The most distinctive residue of the site was the methionine at the very start of the target chain, whose exposed backbone could pair with a binder loop. The target was a bacterial cytidine deaminase and the binder a nanobody. All structures and binding changes here came from computation, not from the lab.

Target sequence: MKNAAMAAQKNSYSPYSRHPVGAAVLDERGDVFGGCNVETAHYKGICAEGSAISAMVTAGGRKIKAVFITAPDENLCGPCGDCRQRIFEFSDEDTLIYAATRSGAIKKIFRPEDLLPHPFGPDNISVKEE

Starting nanobody: QVQLQESGGGLVQPGGSLRLSCAASGSPFHLLVVGWYRQVPGKERELVATISIGDNPNFADSARGRFTISRGNAKNTVYLQMNNLKPEDTAVYYCWSRDVVDEDLETWGQGTQVTVSS

This is the structural model for those sequences.
């Protein structure tokens, strides 16, 4: 996971923030998917975690076992609120989120509930819309 | 820090069976690739079997068909079932793990002796 996140980070498209981020997700099958942030001039880009999750889902993965996130520098940088919701959507009770530096040094390990207490999720939506 | 403790080694006759166990601690076991290597004195350690976090086994040619590997995530334990043992299977068997999250993190157990002789 570390190597995949760091490799993806090198390809970050972040000309507006100069804030390159890499991510990797590990799915229920044991497959690893990398992603980087992709910015747009109108500020509606996709985060590194979103890119990695999209790659996972496109390949048929449905559950995140772990996320590895590489920050732009050697400081702790947790996932943004949008990414916390995206991670939660596919998380289980044993899912772990690794916040790492640009060099891949792990700064903190989160559980989904640490990042998003009392979340809105799939169980909050009625399946009947009659 | 991951710590690995092997058990189940011993003396067995040719054609016999043994089951090795390896208990892991100190890291999330479900995020480890785990397995077994063996070493004959004077030779390098060689792969016997590994099992991924998705429960996909991988075997060396010498083990395929005779050995099976499984993991019990609830017990943080990996098992090697060795059947139809031969004298050339005599070695020290090491439990091994690699962290899927940080691929630089490998851990070895202390080893357990398996001896196959008549």
């Amino acid at each position: 996971m570390k190597n995949a996140a760091m490799a993806a980070q090198k390809n970050s498209y972040s000309p507006y923030s100069r804030h390159p981020v890499g991510a990797a997700v590990l799915d229920e099958r044991g497959d690893v998917f990398g992603g980087c942030n992709v910015e747009t001039a109108h500020y509606k880009g996709i985060c590194a975690e979103g890119s990695a999750i999209s790659a996972m889902v496109t390949a048929g993965g449905r559950k995140i076992k772990a996320v590895f996130i590489t920050a732009p520098d050697e400081n702790l940088c947790g996932p943004c609120g949008d990414c916390r919701q995206r991670i939660f959507e596919f998380s289980d009770e044993d899912t772990l989120i690794y916040a790492a530096t640009r060099s891949g040094a792990i700064k903190k390990i989160f559980r989904p509930e640490d990042l998003l207490p009392h979340p809105f999720g799939p169980d909050n939506i009625s399946v009947k819309e009659e | 820090q991951v710590q690995l403790q092997e058990s189940g080694g011993g003396l067995v006759q040719p054609g016999g069976s043994l089951r090795l166990s390896c208990a892991a601690s100190g890291s999330p076991f479900h995020l480890l690739v785990v397995g077994w290597y063996r070493q004959v004195p004077g030779k390098e350690r060689e792969l016997v079997a590994t099992i991924s976090i998705g429960d996909n086994p991988n075997f060396a040619d010498s083990a395929r068909g005779r050995f099976t590997i499984s993991r019990g995530n609830a017990k943080n334990t990996v098992y090697l079932q060795m059947n139809n043992l031969k004298p050339e299977d005599t070695a020290v068997y090491y439990c091994w793990s690699r962290d899927v999250v940080d691929e630089d993190l490998e851990t070895w157990g202390q080893g357990t002796q398996v001896t196959v002789s008549s």

Numbering runs sequentially along each chain, not by an antibody scheme. The nanobody's CDR3 followed the target's N-terminus: V100 and V101 made backbone hydrogen bonds to M1 and K2, E103 bonded to the backbone from M1 to N3, and D102 and D104 formed salt bridges with K2. V100 also rested on target L26, and V101 on F68 and Y98. In CDR1, P28 met target L96, H30 bonded to the backbone of D94, and L31 lay against A66 and Y98. In CDR2, I53 covered target L26 and G30. Each variant was built on the working design, the best up to that point, and compared with it.

All told, the N56D variant was predicted to bind no differently. N56 in CDR2 had only grazed target R29, and the aspartate, despite its complementary charge, found no lasting partner. The edit was not kept.

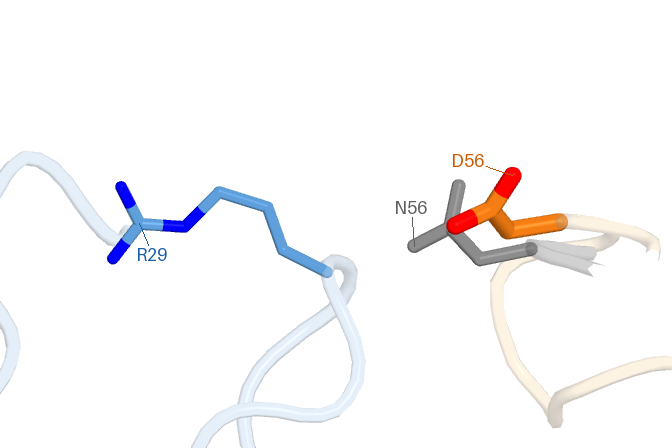
N56D beside target R29, with the old side chain gray, the new one orange and target residues blue. Dashes in these pictures mark polar contacts in a single prediction; the description keeps to bonds found in a majority of the models.

For P28T+V100P, the prediction was weaker binding. Threonine loosened CDR1's hold on target L96. Proline preserved position 100's contacts with M1 and L26, but D102 lost K2 and E103 lost its bond to M1, while I53 gained target K65. A stiffened CDR3 may have shifted its neighbours, though neither edit was isolated.

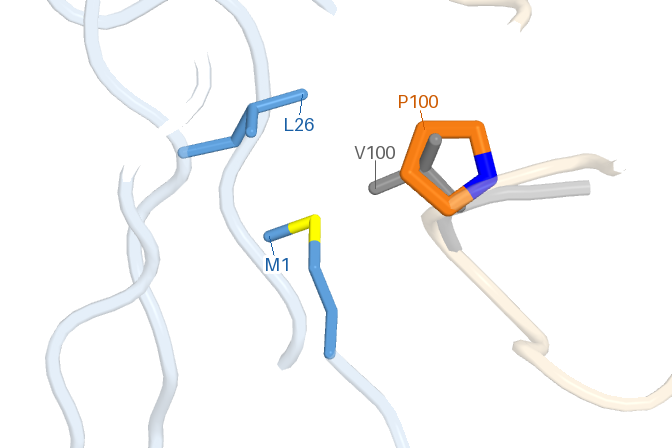
V100P with target M1 and L26.

With L31D+V100Y+V101W+E103S, modelled binding dropped sharply. The nanobody could no longer be placed reliably, so the new contacts were unknown. Aromatic rings may have crowded the valines' places along the target's N-terminus, and serine may have fallen short of the backbone that E103 had reached.

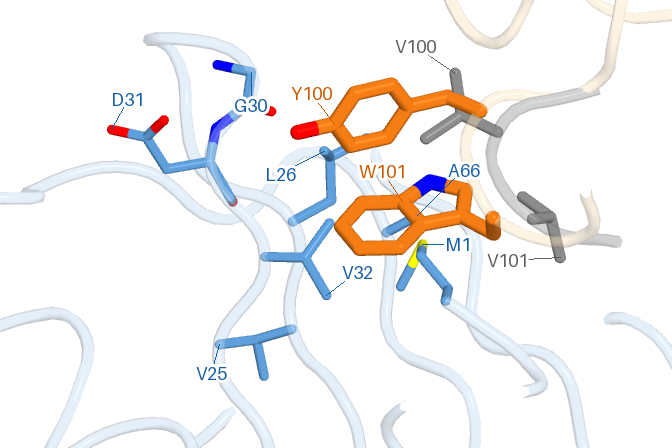
V101W and V100Y overlaid on the earlier pose, near target M1, L26, V32 and A66.

If L31D+E103D was made, binding was expected to be comparable. Binder D31 gave up the leucine's contacts with target A66 and Y98. The shorter D103 lost its bond to K2's backbone but added one to N3, and D104 drew closer to target K2 and N3. Gains may have offset losses, and the starting design remained the working design.

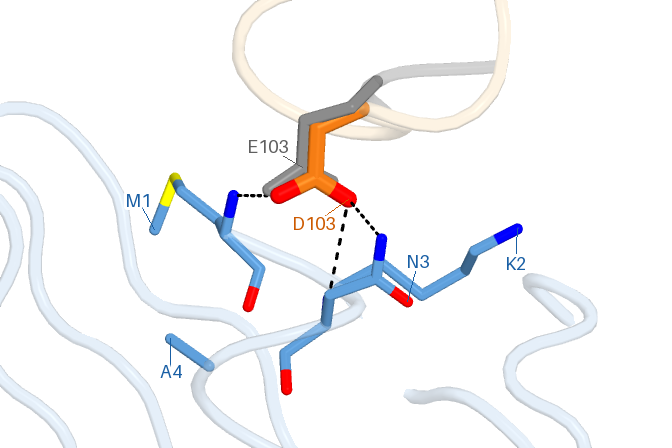
E103D with target M1, K2, N3 and A4.

On L31V+V101R+D102N+D104N, computed binding went far down. No dependable arrangement emerged. The edits removed both acids paired with target K2, shortened the side chain over A66, and put a long cation where valine had met F68 and Y98. Any of these could have contributed.

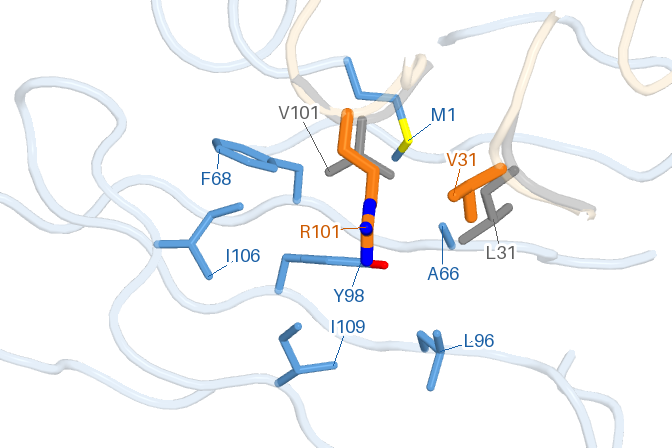
V101R and L31V overlaid on the earlier pose, near target A66, F68 and Y98.

The predicted consequence of G54A+V100I was a gain. In CDR2, alanine's methyl group settled against target R29, which glycine had only brushed. Isoleucine kept the valine's backbone bond to M1 and its contact with L26. The alanine supplied the visible new contact, but the edits were not separated. Both entered the working design.

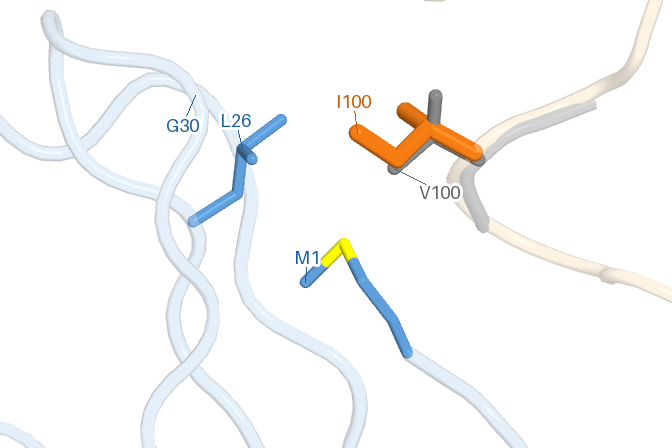
V100I with target M1, L26 and G30.

Overall, the L31F+A54P+E103G+D104I variant was predicted to bind much more weakly. Its position on the target was uncertain. Glycine and isoleucine lacked the carboxylates that had held the target's N-terminal backbone and K2, a plausible cost, although the ring at 31 and the proline beside target R29 might also have interfered.

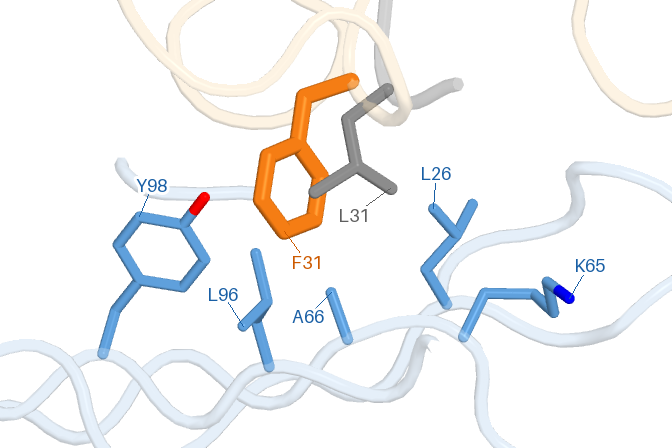
L31F overlaid on the earlier pose, near target K65, A66 and Y98.

The computed call for L31D+D102G was a steep fall in binding. No convincing complex formed. L31D had been tolerated alongside E103D, which pointed toward the glycine or the combination. D102G removed a salt bridge to target K2 and probably made CDR3 more flexible, just as CDR1 lost its leucine against A66 and Y98.

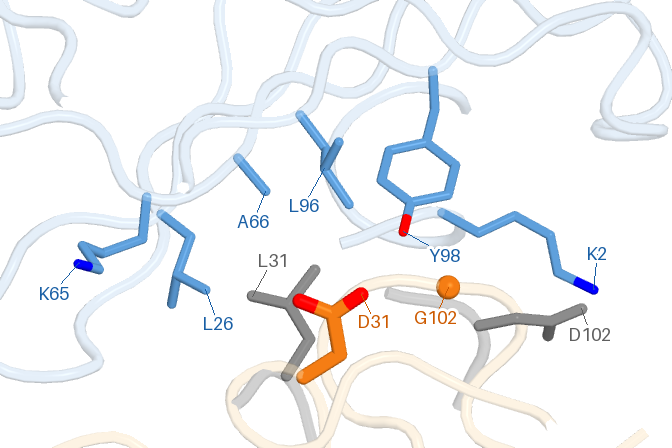
L31D and D102G overlaid on the earlier pose, near target K2, A66 and Y98.

When D102K was tried, binding dropped in the model. The aspartate had lain against target K2 and paired with its charge, whereas the lysine lay against target I106 instead. This single edit suggested that an acid suited the position, and that a nonpolar contact did not replace the ion pair.

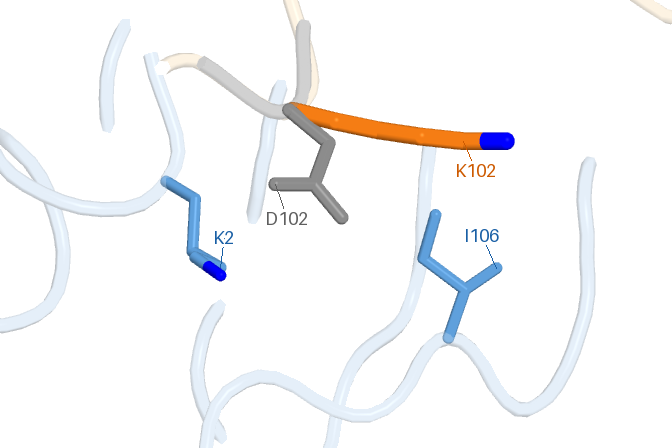
D102K with target K2 and I106.

With I53T in place, binding was expected to be better. Isoleucine had sat firmly on target L26 and G30, while threonine touched them only lightly, so the contacts did not explain the gain. A smaller, more polar side chain may have let the loops seat more comfortably. I53T joined the working design.

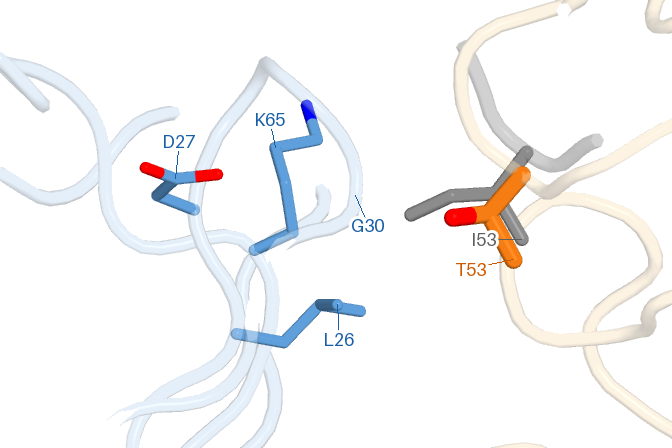
I53T with target L26, D27, G30 and K65.

For P28L+N56L+I100E+E103L, predicted binding went down heavily. The model settled on no trustworthy placement. The edits put a charge beside the target's nonpolar L26 and removed the carboxylate that had bonded to its N-terminal backbone. Both seemed poor matches, but could not be separated from the leucines at 28 and 56.

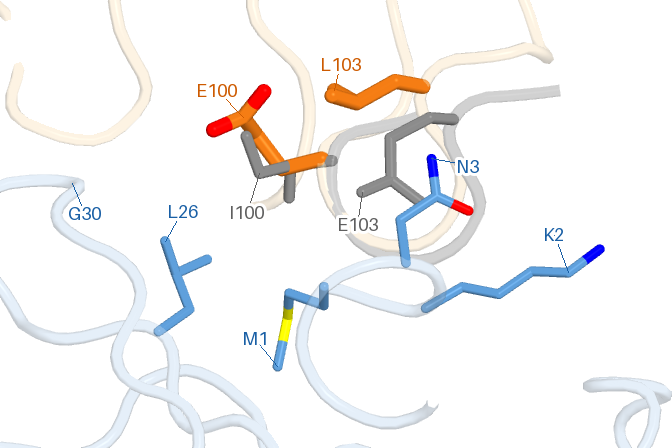
I100E and E103L with target M1, K2, N3 and L26.

A54Q+V101M brought a large computed loss. The complex again lacked a reliable geometry. Both edits lengthened compact side chains, one against target R29 and the other against F68 and Y98. Methionine was still nonpolar, so shape may have mattered at 101, unless the glutamine was responsible.

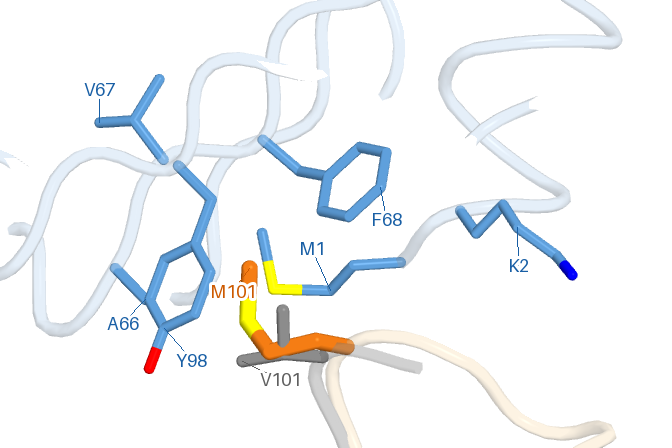
V101M with target M1, K2, F68 and Y98.

Taken together, H30Y+L31W was predicted to weaken binding. Tyrosine lost the histidine's hold on target D94. Tryptophan kept only A66, where leucine in the working design had also reached K65 and Y98. P28 left target L96 and A54 left R29, while T53 and A54 gained target G30 and I100 gained V32. The larger rings appeared to have shifted the nanobody.

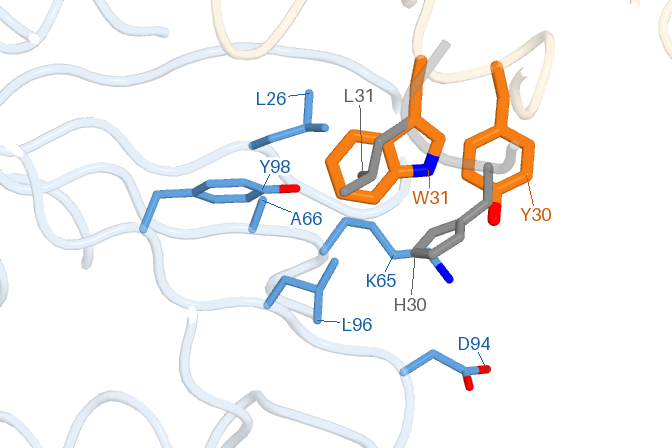
L31W and H30Y with target K65, A66, D94 and Y98.

The verdict on L31M+I100L+V101I+D102S was far lower modelled binding. No credible binding arrangement was found. Serine could not replace the salt bridge to target K2. The other edits preserved nonpolar character but changed the shapes presented to target A66, L26, F68 and Y98, and may have added to the loss.

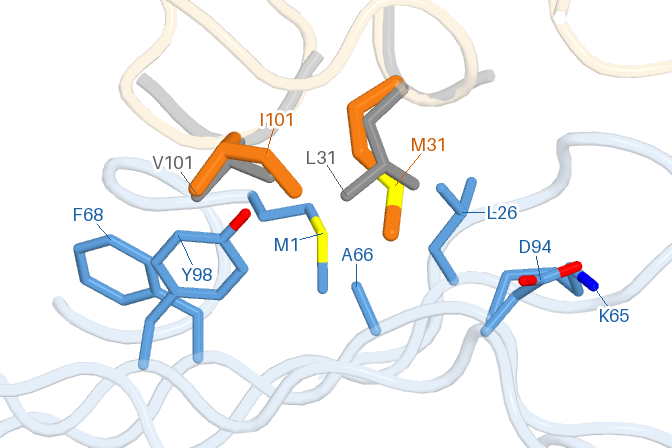
V101I and L31M with target K65, A66, F68 and Y98.

On trying P28V, binding held steady in the model. Valine rested on target L96 as proline had, although nearby H30 lost its contact with target D94. Another small nonpolar residue evidently could serve here, but the working design kept proline.

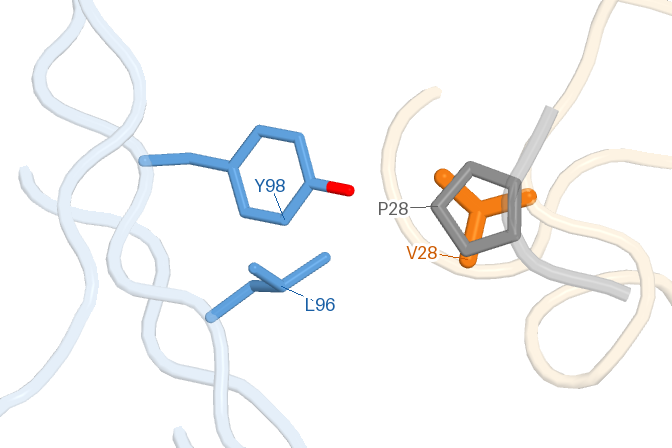
P28V with target L96 and Y98.

Given N56R+P57T+I100V+L105I, binding was expected to improve. R56 only skimmed target R29, as asparagine had, and positions 57 and 105 stayed clear of the target before and after. The restored V100 kept its backbone bond to M1 but no longer lay on L26. Contacts offered no explanation, though loop conformation might. All these edits entered the working design.

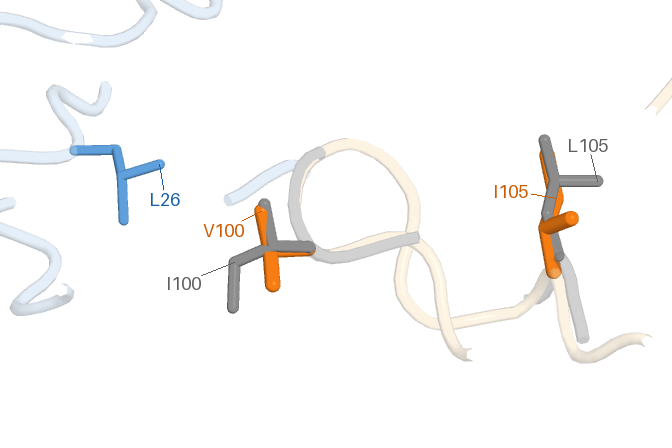
I100V and L105I, with target L26.

As for L31F alone, predicted binding went down. Phenylalanine kept the leucine's contacts with target K65, A66 and Y98 and added L26 and L96, but P28 lost L96 and H30 lost D94. As with tryptophan, a bulky ring seemed to gain its place at the expense of the rest of CDR1.

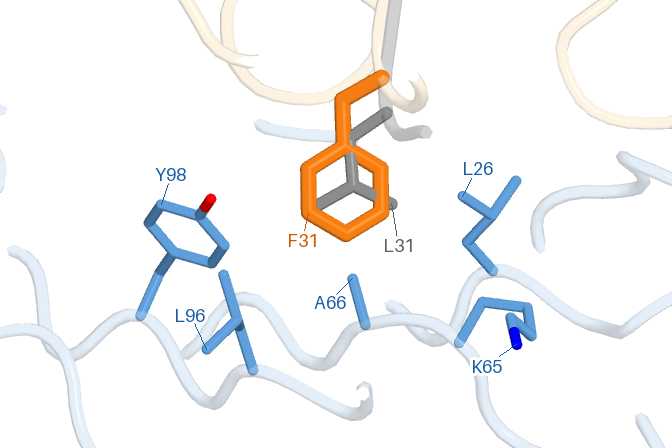
L31F with target L26, K65, A66, L96 and Y98.

The best design overall carried I53T+G54A+N56R+P57T+L105I, with position 100 back at valine. It was predicted to bind far better than the start, with moderate confidence in the modelled interface.

Final nanobody: QVQLQESGGGLVQPGGSLRLSCAASGSPFHLLVVGWYRQVPGKERELVATISTADRTNFADSARGRFTISRGNAKNTVYLQMNNLKPEDTAVYYCWSRDVVDEDIETWGQGTQVTVSS

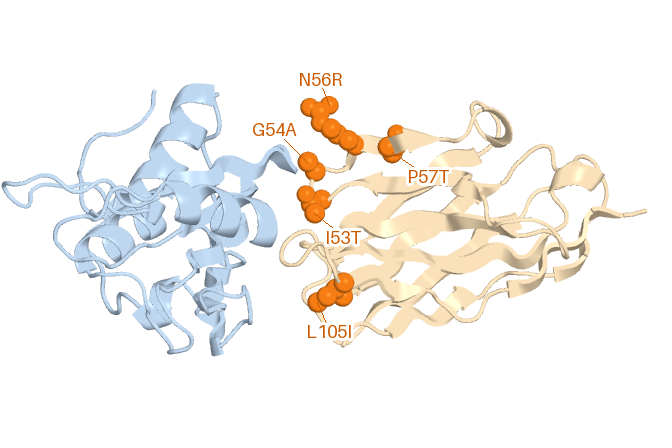
The final complex, with the target pale blue, the binder pale orange and side chains differing from the start as orange spheres.

The predictions favored a CDR3 that paired its backbone with target M1 and K2. Binder position 100 suited valine or isoleucine. Valine at 101, against target F68 and Y98, appeared worth preserving, although its replacements always came with other edits. Acids were favored at 102 and 104 for target K2, most clearly at 102, and at 103 for the N-terminal backbone.

In CDR1, the predictions favored proline or valine at 28 against target L96, histidine at 30 near D94, and leucine at 31 over K65, A66 and Y98. In CDR2, they favored threonine at 53 and probably alanine at 54 against target R29. They argued against bulky aromatics at 31, a positive charge at 102, and combined edits that stripped CDR3's acids or enlarged its valine at 101.